The site on this target, a UpxY family transcription antiterminator from Flavobacteriaceae, mixes aromatic and aliphatic side chains with acidic and basic ones. A binder has to cover that oily surface without stranding the charges beside it. All the structures and binding outcomes here came from computation, and none was measured.

Target sequence: MNWYVIYTKPRWEKRVATELEETNIESYCPVITEVRQWSDRKKKVVTPLFKSYVFVRLTEKSRQDVFKAPGVIQFLYWLGKPAIVKDKEIETIKSWLNNDEIEIFSTDHLSPGDK

Starting design, a 94-residue minibinder: MDLEELKKAFKELIEEFIEVRSYHSDEEYIKKLKEILKRAEEILEEMERKASKEEDKKERRKYIKLVRKIQRMIKVFELFYLLALPHKKEEEEQ

Folding the sequences together gives this model.
């Protein structure tokens, strides 16, 4: 099994990931929280980290199954072959987002060891 | 640069990357990602220099923790760069 990248309709990333999971296809749509000034208040917006891309874990045999989910356009290709993302790269994204690496707009320092 | 200035520079890189990530695979987007990665490597080198010269163990740990954060960020930004490249296969040309 490998991690592949699929290109989706804009703003359909989470919808596609949800549909894939419902069909027992492991998917990953990393998100960040942005704080936007809205009139006289702040508003939190959750956006995909990789716009129009969702990571999917498949065998070569099962790749076509992703097209059952509405909003899937195509696989991303490198060098004429489907792009494969290493497990370590997926774990790096998760580590970055989960270990205080993701508080991009609300704090300017905090390290895990300090609290 | 001191520790607080390095933290500020690191945060500014993240904010710039977040803004740029809205672009798709065009030449300007790839150029901006490359510039951000170059500046990130420069900040990483400065953090490493500060860590190596810091004699106080507690302060050195603060620099080392920041080094680890920027290394992870660079790895994520590199993935964006690779995904943006509109490359033809070199293997097919051979």

Each candidate was made from the current lead, initially the starting design, and compared with it. Changes always refer to binder residues.

## Candidate 1

Lys11Asn/Ile14Val/Lys65Ala/Arg72Tyr was predicted to bind far more weakly, and could not be placed reliably on the target. In helix 1, Lys11 had touched target Phe105 and Ile14 target Ile104. In helix 3, Arg72 had rested against target Ser95 and Trp96, while Lys65 had no lasting partner. No single change could be blamed.

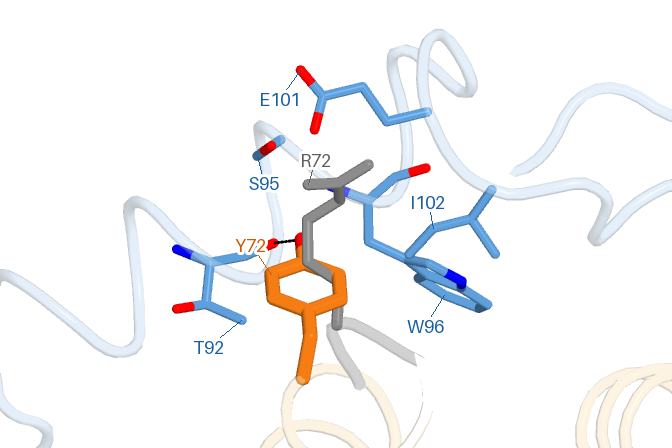
Arg72Tyr near target Thr92, Ser95 and Trp96, with the old side chain gray, the new one orange and target residues blue. Throughout, dashed lines are the polar contacts of just the one model drawn; some don't hold up in repeat predictions, and the text doesn't count them.

## Candidate 2

Phe10Tyr was predicted to bind more tightly and became the current lead. The helix 1 phenylalanine had made no consistent target contact, whereas tyrosine hydrogen-bonded to target Trp96. Binder Ile14 also settled against that tryptophan. The added hydroxyl probably helped by giving the ring a polar partner while keeping its shape.

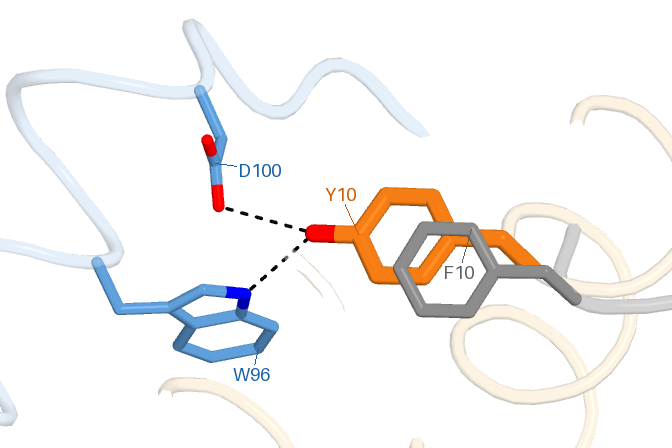
Phe10Tyr beside target Trp96 and Asp100.

## Candidate 3

Arg72Met/Glu91Ile was predicted to be harmless, and the lead stayed. Methionine gave up the arginine's salt bridge to target Asp100, but kept Ser95 and Trp96 and added Thr92. Further along helix 3, position 91 lost a marginal contact with target Leu79. The salt bridge therefore looked dispensable.

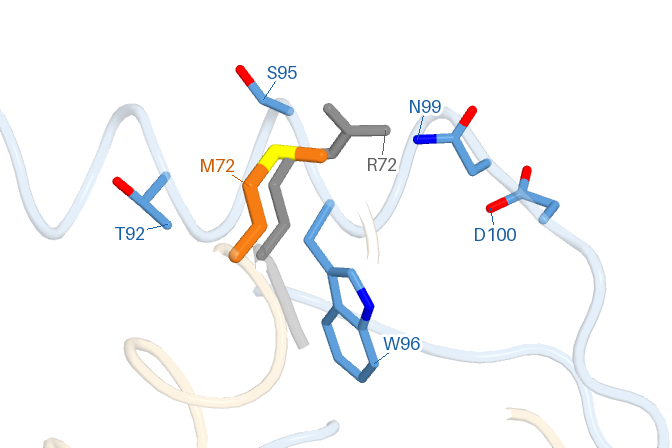
Arg72Met with target Thr92, Ser95, Trp96 and Asp100.

## Candidate 4

Arg21Leu/Lys89Ala was predicted to be very harmful, leaving no dependable model of the complex. Arg21, in a binder loop, had formed a salt bridge with target Glu34 and hydrogen bonds to Thr47 and the Pro48 backbone, which a leucine side chain cannot do. Lys89, in helix 3, had only grazed target Tyr53 and Leu76, making Arg21Leu the likelier cause.

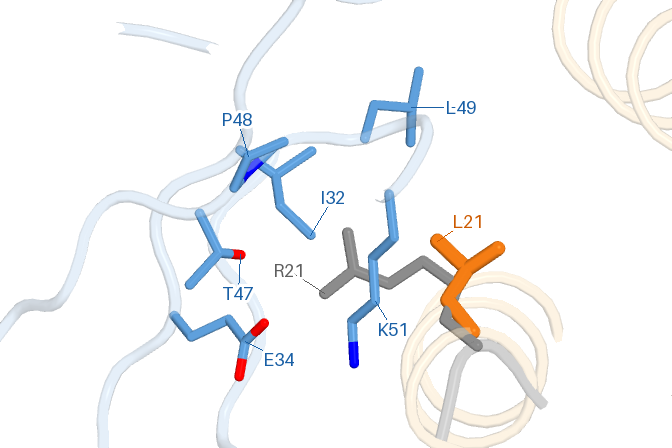
Arg21Leu laid onto the earlier design's pose, near target Glu34, Thr47 and Pro48.

## Candidate 5

Lys7Arg left predicted binding about the same and was not kept. Neither side chain engaged the target from this helix 1 position, and the swap preserved the positive charge.

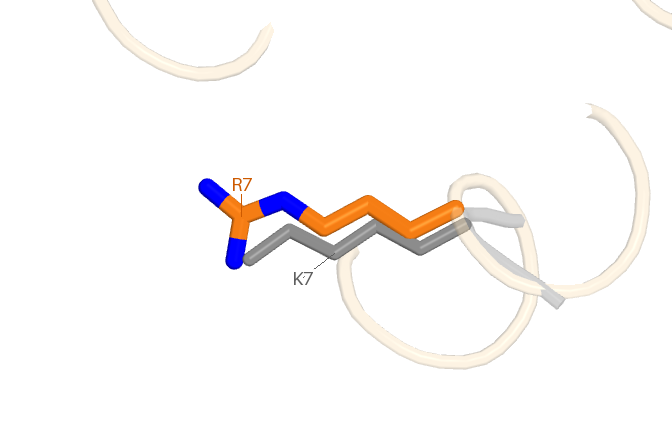
Lys7Arg, with no target residue close enough to draw.

## Candidate 6

Glu15Asn/Arg21Gln/Phe77Leu/Phe80Met was predicted to be harmless, but did not replace the lead. Gln21 lost the arginine's salt bridge and hydrogen bonds, Asn15 left target Ile104, and Leu77 left target Trp96. Meanwhile Met80 touched target Leu49 as well as Phe50, binder Phe17 reached target Ile32 and Trp96, and the backbone of binder Tyr23 hydrogen-bonded to target Lys51. These gains may have offset the losses.

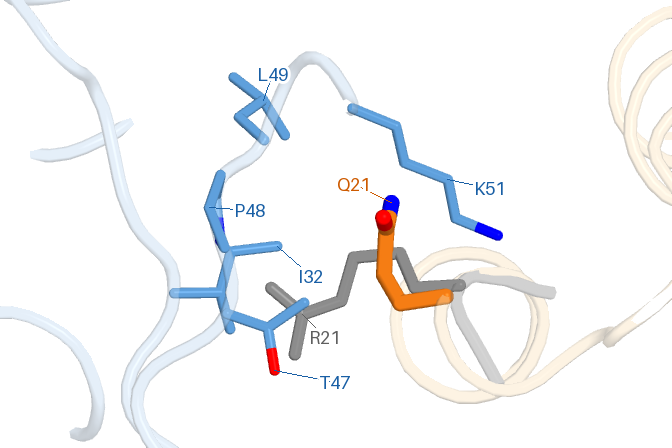
Arg21Gln near target Thr47, Pro48 and Lys51, with the old binder laid onto the new pose.

## Candidate 7

Lys89Ala alone was predicted to be harmless, and the lead was unchanged. Alanine lost only faint contacts with target Tyr53 and Leu76. This pointed more firmly to Arg21Leu as the trouble in candidate 4.

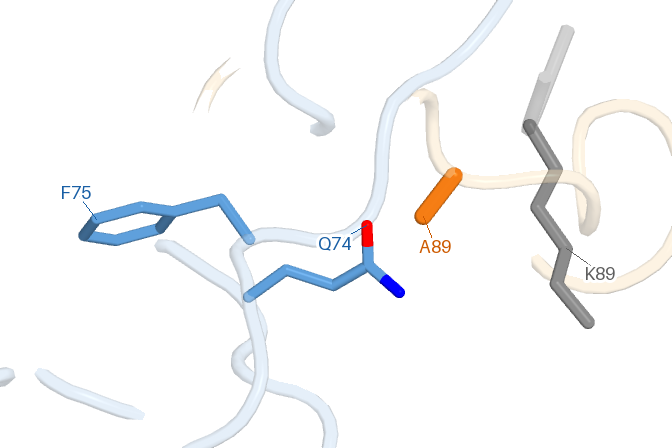
Lys89Ala near target Gln74 and Phe75, with the old binder laid onto the new pose.

## Candidate 8

With Lys69Arg/Leu83Ala, the binder was predicted to bind much more weakly, and its pose shifted. Leu83, in helix 3, had nestled among target Val5, Phe50, Phe55 and Leu76, whereas alanine touched only Trp78. Position 69, in the same helix, traded target Asp100 for glancing contacts with Trp96, Glu101 and Ile102. A methyl group was probably too small for the hydrophobic patch, though that change was not tested alone.

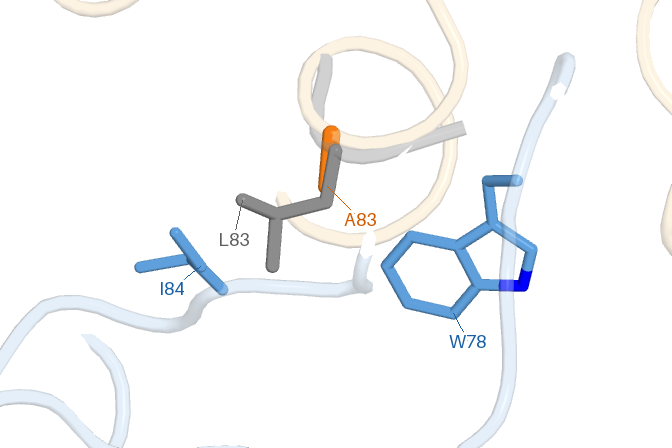
Leu83Ala near target Trp78 and Ile84, with the old binder laid onto the new pose.

## Candidate 9

Arg21Lys/Arg72Val was predicted to bind more weakly. In a shifted pose, Lys21 lay against target Phe50 and Lys51 without the arginine's salt bridge or hydrogen bonds. Val72 kept only target Trp96, and binder Leu83 lost target Phe55. Either change could have contributed, but positive charge alone did not reproduce the bonding of arginine's broad guanidinium group.

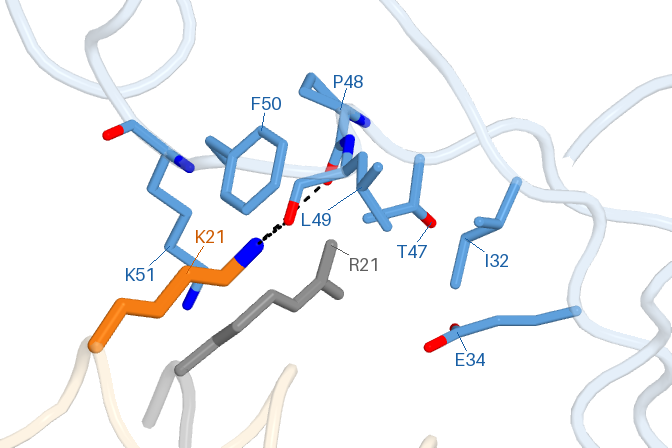
Arg21Lys with target Glu34, Thr47, Phe50 and Lys51.

## Candidate 10

Arg72Lys was predicted to make little difference and was set aside. Lysine lay along target Thr92, Ser95 and Trp96, and hydrogen-bonded to Ser95 instead of pairing with Asp100. As with methionine, losing that salt bridge carried no evident net cost.

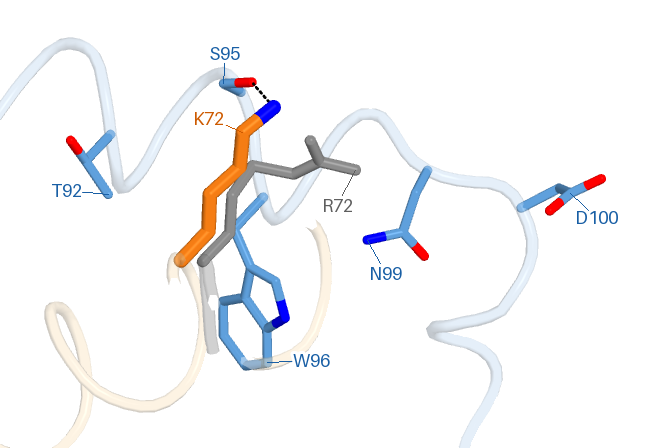
Arg72Lys beside target Thr92, Ser95, Trp96 and Asp100.

## Candidate 11

Met73Ile/Gln94Glu was predicted to be harmful. Ile73, in helix 3, still touched target Trp96, and the terminal residue 94 had no regular contact in either form. However, binder Tyr10 lost its hydrogen bond to Trp96, and binder Ile14 and Glu15 left target Ile104. The branched isoleucine may have disturbed how helix 1 sat, although the added negative charge could not be excluded.

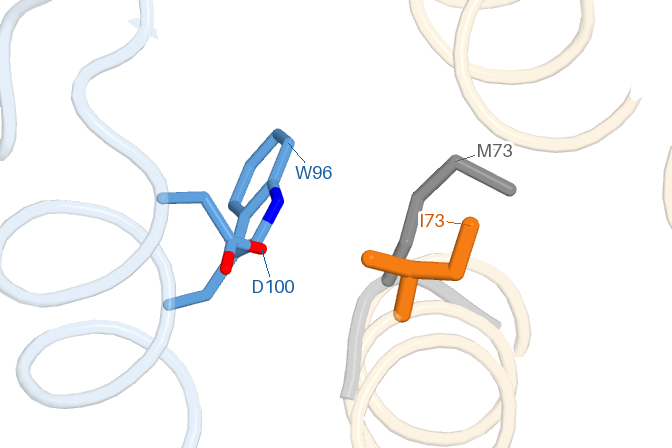
Met73Ile near target Trp96 and Asp100.

## Candidate 12

Ile18Leu/Lys69Arg/Phe80Tyr/Lys89Met was predicted to bind more tightly, and all four changes passed into the new lead. Arg69 turned a simple contact with target Asp100 into a salt bridge, and Met89 found a hydrophobic partner in target Leu79. Leu18, in helix 1, retained target Ile32 and Ile104, while Tyr80, in helix 3, retained target Phe50. The new contacts were plausible contributors, but none of these changes was isolated.

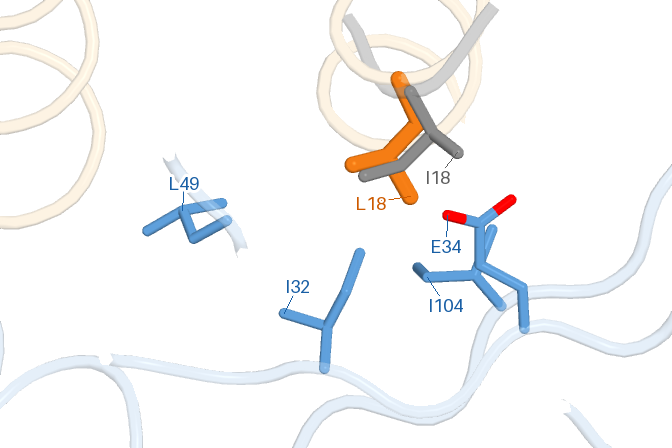
Ile18Leu among target Ile32, Leu49 and Ile104.

## Candidate 13

Arg72Gly/Pro86Met was predicted to be helpful and took over as the current lead. Glycine kept only a trace of the arginine's contact with target Thr92 and Trp96, and Met86 touched target Leu76 and Trp78, as proline had. The gain in contacts came elsewhere, with binder Tyr23 meeting target Pro10, Arg11 and Glu13. Removing a proline from helix 3, or bulk from position 72, may have let the binder seat differently.

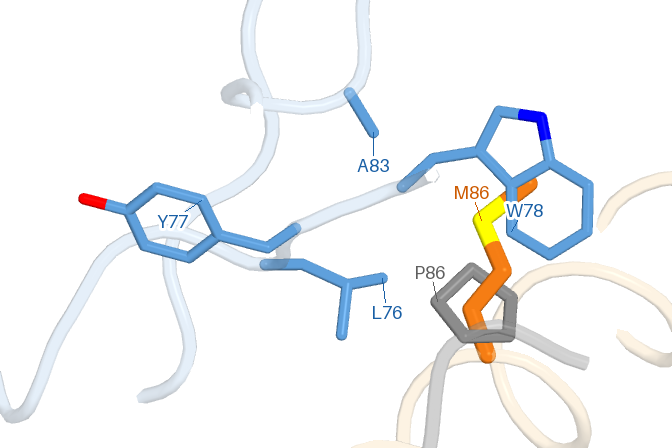
Pro86Met beside target Leu76, Tyr77 and Trp78.

## Candidate 14

Arg21Leu by itself was predicted to bind far more weakly. Leucine touched target Lys51 and bonded to it through the backbone, but the salt bridge to Glu34 and the hydrogen bonds to Thr47 and the Pro48 and Leu49 backbone were gone. Binder Tyr23 also left target Pro10, Arg11 and Glu13. Arginine's polar network apparently anchored this loop, outweighing any repulsion from nearby Lys51.

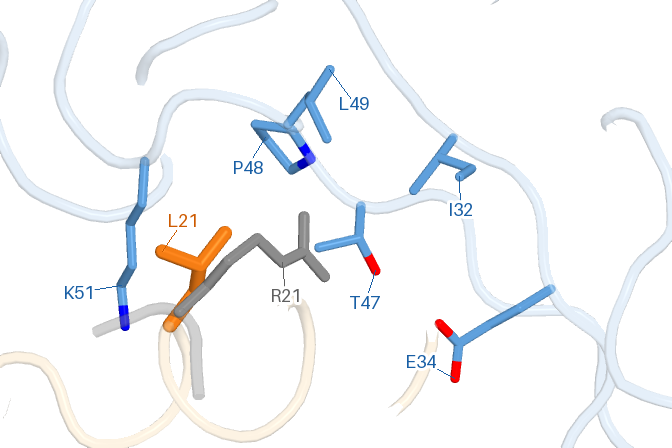
Arg21Leu with target Glu34, Thr47, Pro48, Leu49 and Lys51.

## Candidate 15

Arg69His/Gly72Tyr/Leu79Asn/Tyr80Leu was predicted to be very harmful, and the pose moved. His69 hydrogen-bonded to the target's Trp96 backbone but lacked the arginine's salt bridge, which in this lead went to Glu101. Tyr72 covered target Thr92, Ser95 and Trp96, and Leu80 exchanged target Tyr53 for Leu49. Asn79 largely lost the leucine's contact with target Phe50 and Phe55. An amide suits that oily surface poorly, but was only one possible cause.

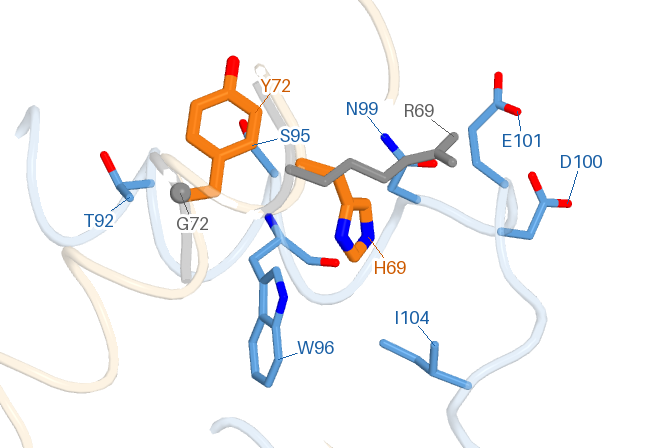
Arg69His and Gly72Tyr near target Thr92, Trp96, Asn99 and Glu101.

## Candidate 16

For Tyr10Phe/Leu18Met/Ser25Asn/His87Ile, the prediction was much weaker binding, with no trustworthy placement on the target. The changes removed the groups that hydrogen-bonded from Tyr10 to target Trp96 and from His87, in helix 3, to target Tyr53. Leu18 had touched target Ile32, and the loop residue Ser25 had brushed Tyr53. The hydrogen bonds were natural suspects, though the effects could not be separated.

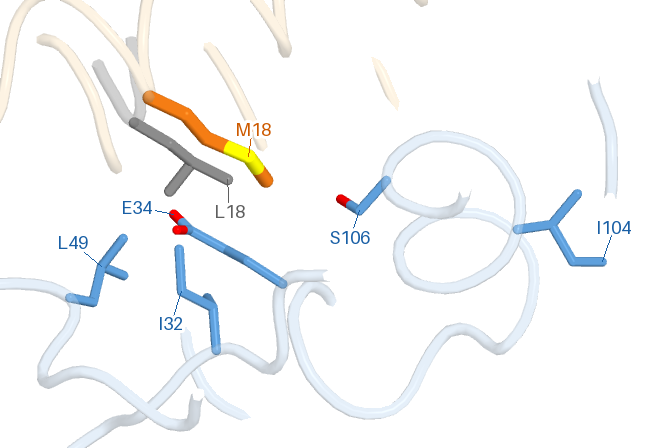
Leu18Met near target Ile32, Leu49 and Ile104.

## Candidate 17

Val76Ser was predicted to bind much more weakly. From helix 3, valine had fitted among target Phe50, Thr92, Ile93 and Trp96, while serine reached only Trp96. Binder His87 also lost target Tyr53, and binder Tyr23 lost target Glu13. A small polar side chain probably left this hydrophobic hollow underfilled and loosened the wider interface.

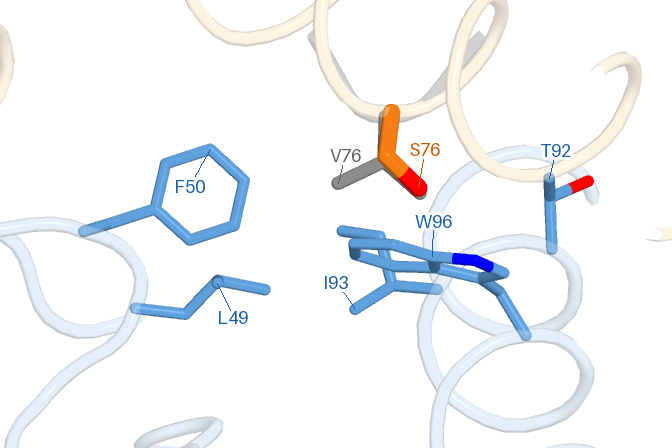
Val76Ser among target Phe50, Thr92, Ile93 and Trp96.

## Candidate 18

Tyr10Phe/Leu18Glu/Arg69Phe/Lys75Phe was predicted to be very harmful, and the binder adopted a different pose. Phe10 and Phe69 lost their predecessors' bonds to target Trp96 and Glu101, and Glu18 moved from target Ile32 to Trp78. Phe75, in helix 3, left target Thr92 for Val5, Phe50, Tyr53, Phe55 and Leu76, the patch binder Leu83 had occupied. That new aromatic contact evidently did not make up for the lost arrangement.

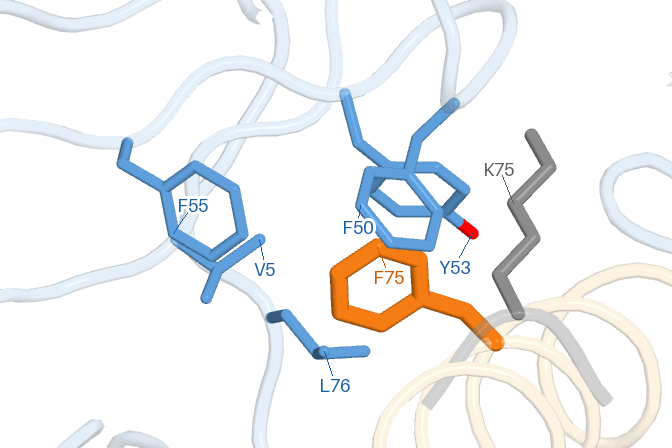
Lys75Phe among target Val5, Phe50, Tyr53, Phe55 and Leu76, with the old binder laid onto the new pose.

## Candidate 19

Ala84Ser was predicted to be harmless and was not adopted. Both small side chains only skimmed target Tyr53 from helix 3, so the hydroxyl apparently had little to gain or disturb.

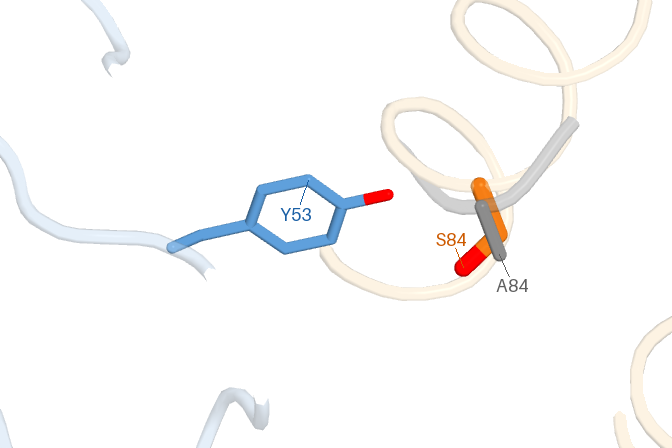
Ala84Ser beside target Tyr53.

## What the predictions favor

Candidate 13 was the best design overall, carrying Phe10Tyr/Ile18Leu/Lys69Arg/Arg72Gly/Phe80Tyr/Pro86Met/Lys89Met. It was predicted to bind far more tightly than the starting design, with a confidently modelled interface.

Final sequence: MDLEELKKAYKELIEEFLEVRSYHSDEEYIKKLKEILKRAEEILEEMERKASKEEDKKERRKYIKLVRRIQGMIKVFELYYLLALMHKMEEEEQ

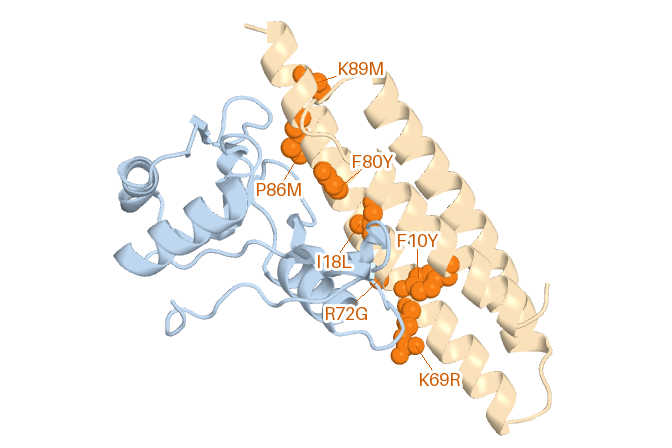
The final complex, with the target pale blue, the binder pale orange and side chains that differ from the start as orange spheres.

The predictions favored a hydrophobic face on binder helix 3. Val76 filled the hollow between target Phe50, Ile93 and Trp96, and had the clearest support from a single change. Leu79, Tyr80 and Leu83 covered the patch around target Phe50, Tyr53 and Phe55, while Met73 met target Trp96 and Met86 and Met89 met target Trp78.

Around that face, the models favored well-placed polar groups: tyrosine at binder position 10 for target Trp96, and arginine at 21 for target Glu34 and the neighboring backbone. Glutamine at 21 was tolerated, but only alongside other changes. Binder Tyr23, Arg69 and His87 bonded to target Glu13, Glu101 and Tyr53 respectively, although their individual worth was not established.

Binder positions 7 and 84 accepted conservative swaps, 89 accepted alanine, and 72 needed no salt bridge. The predictions argued most directly against leucine at 21 and serine at 76. On the less certain evidence of combined changes, they also discouraged shrinking Leu83, making Leu79 polar, and giving up the hydrogen-bonding ring of His87.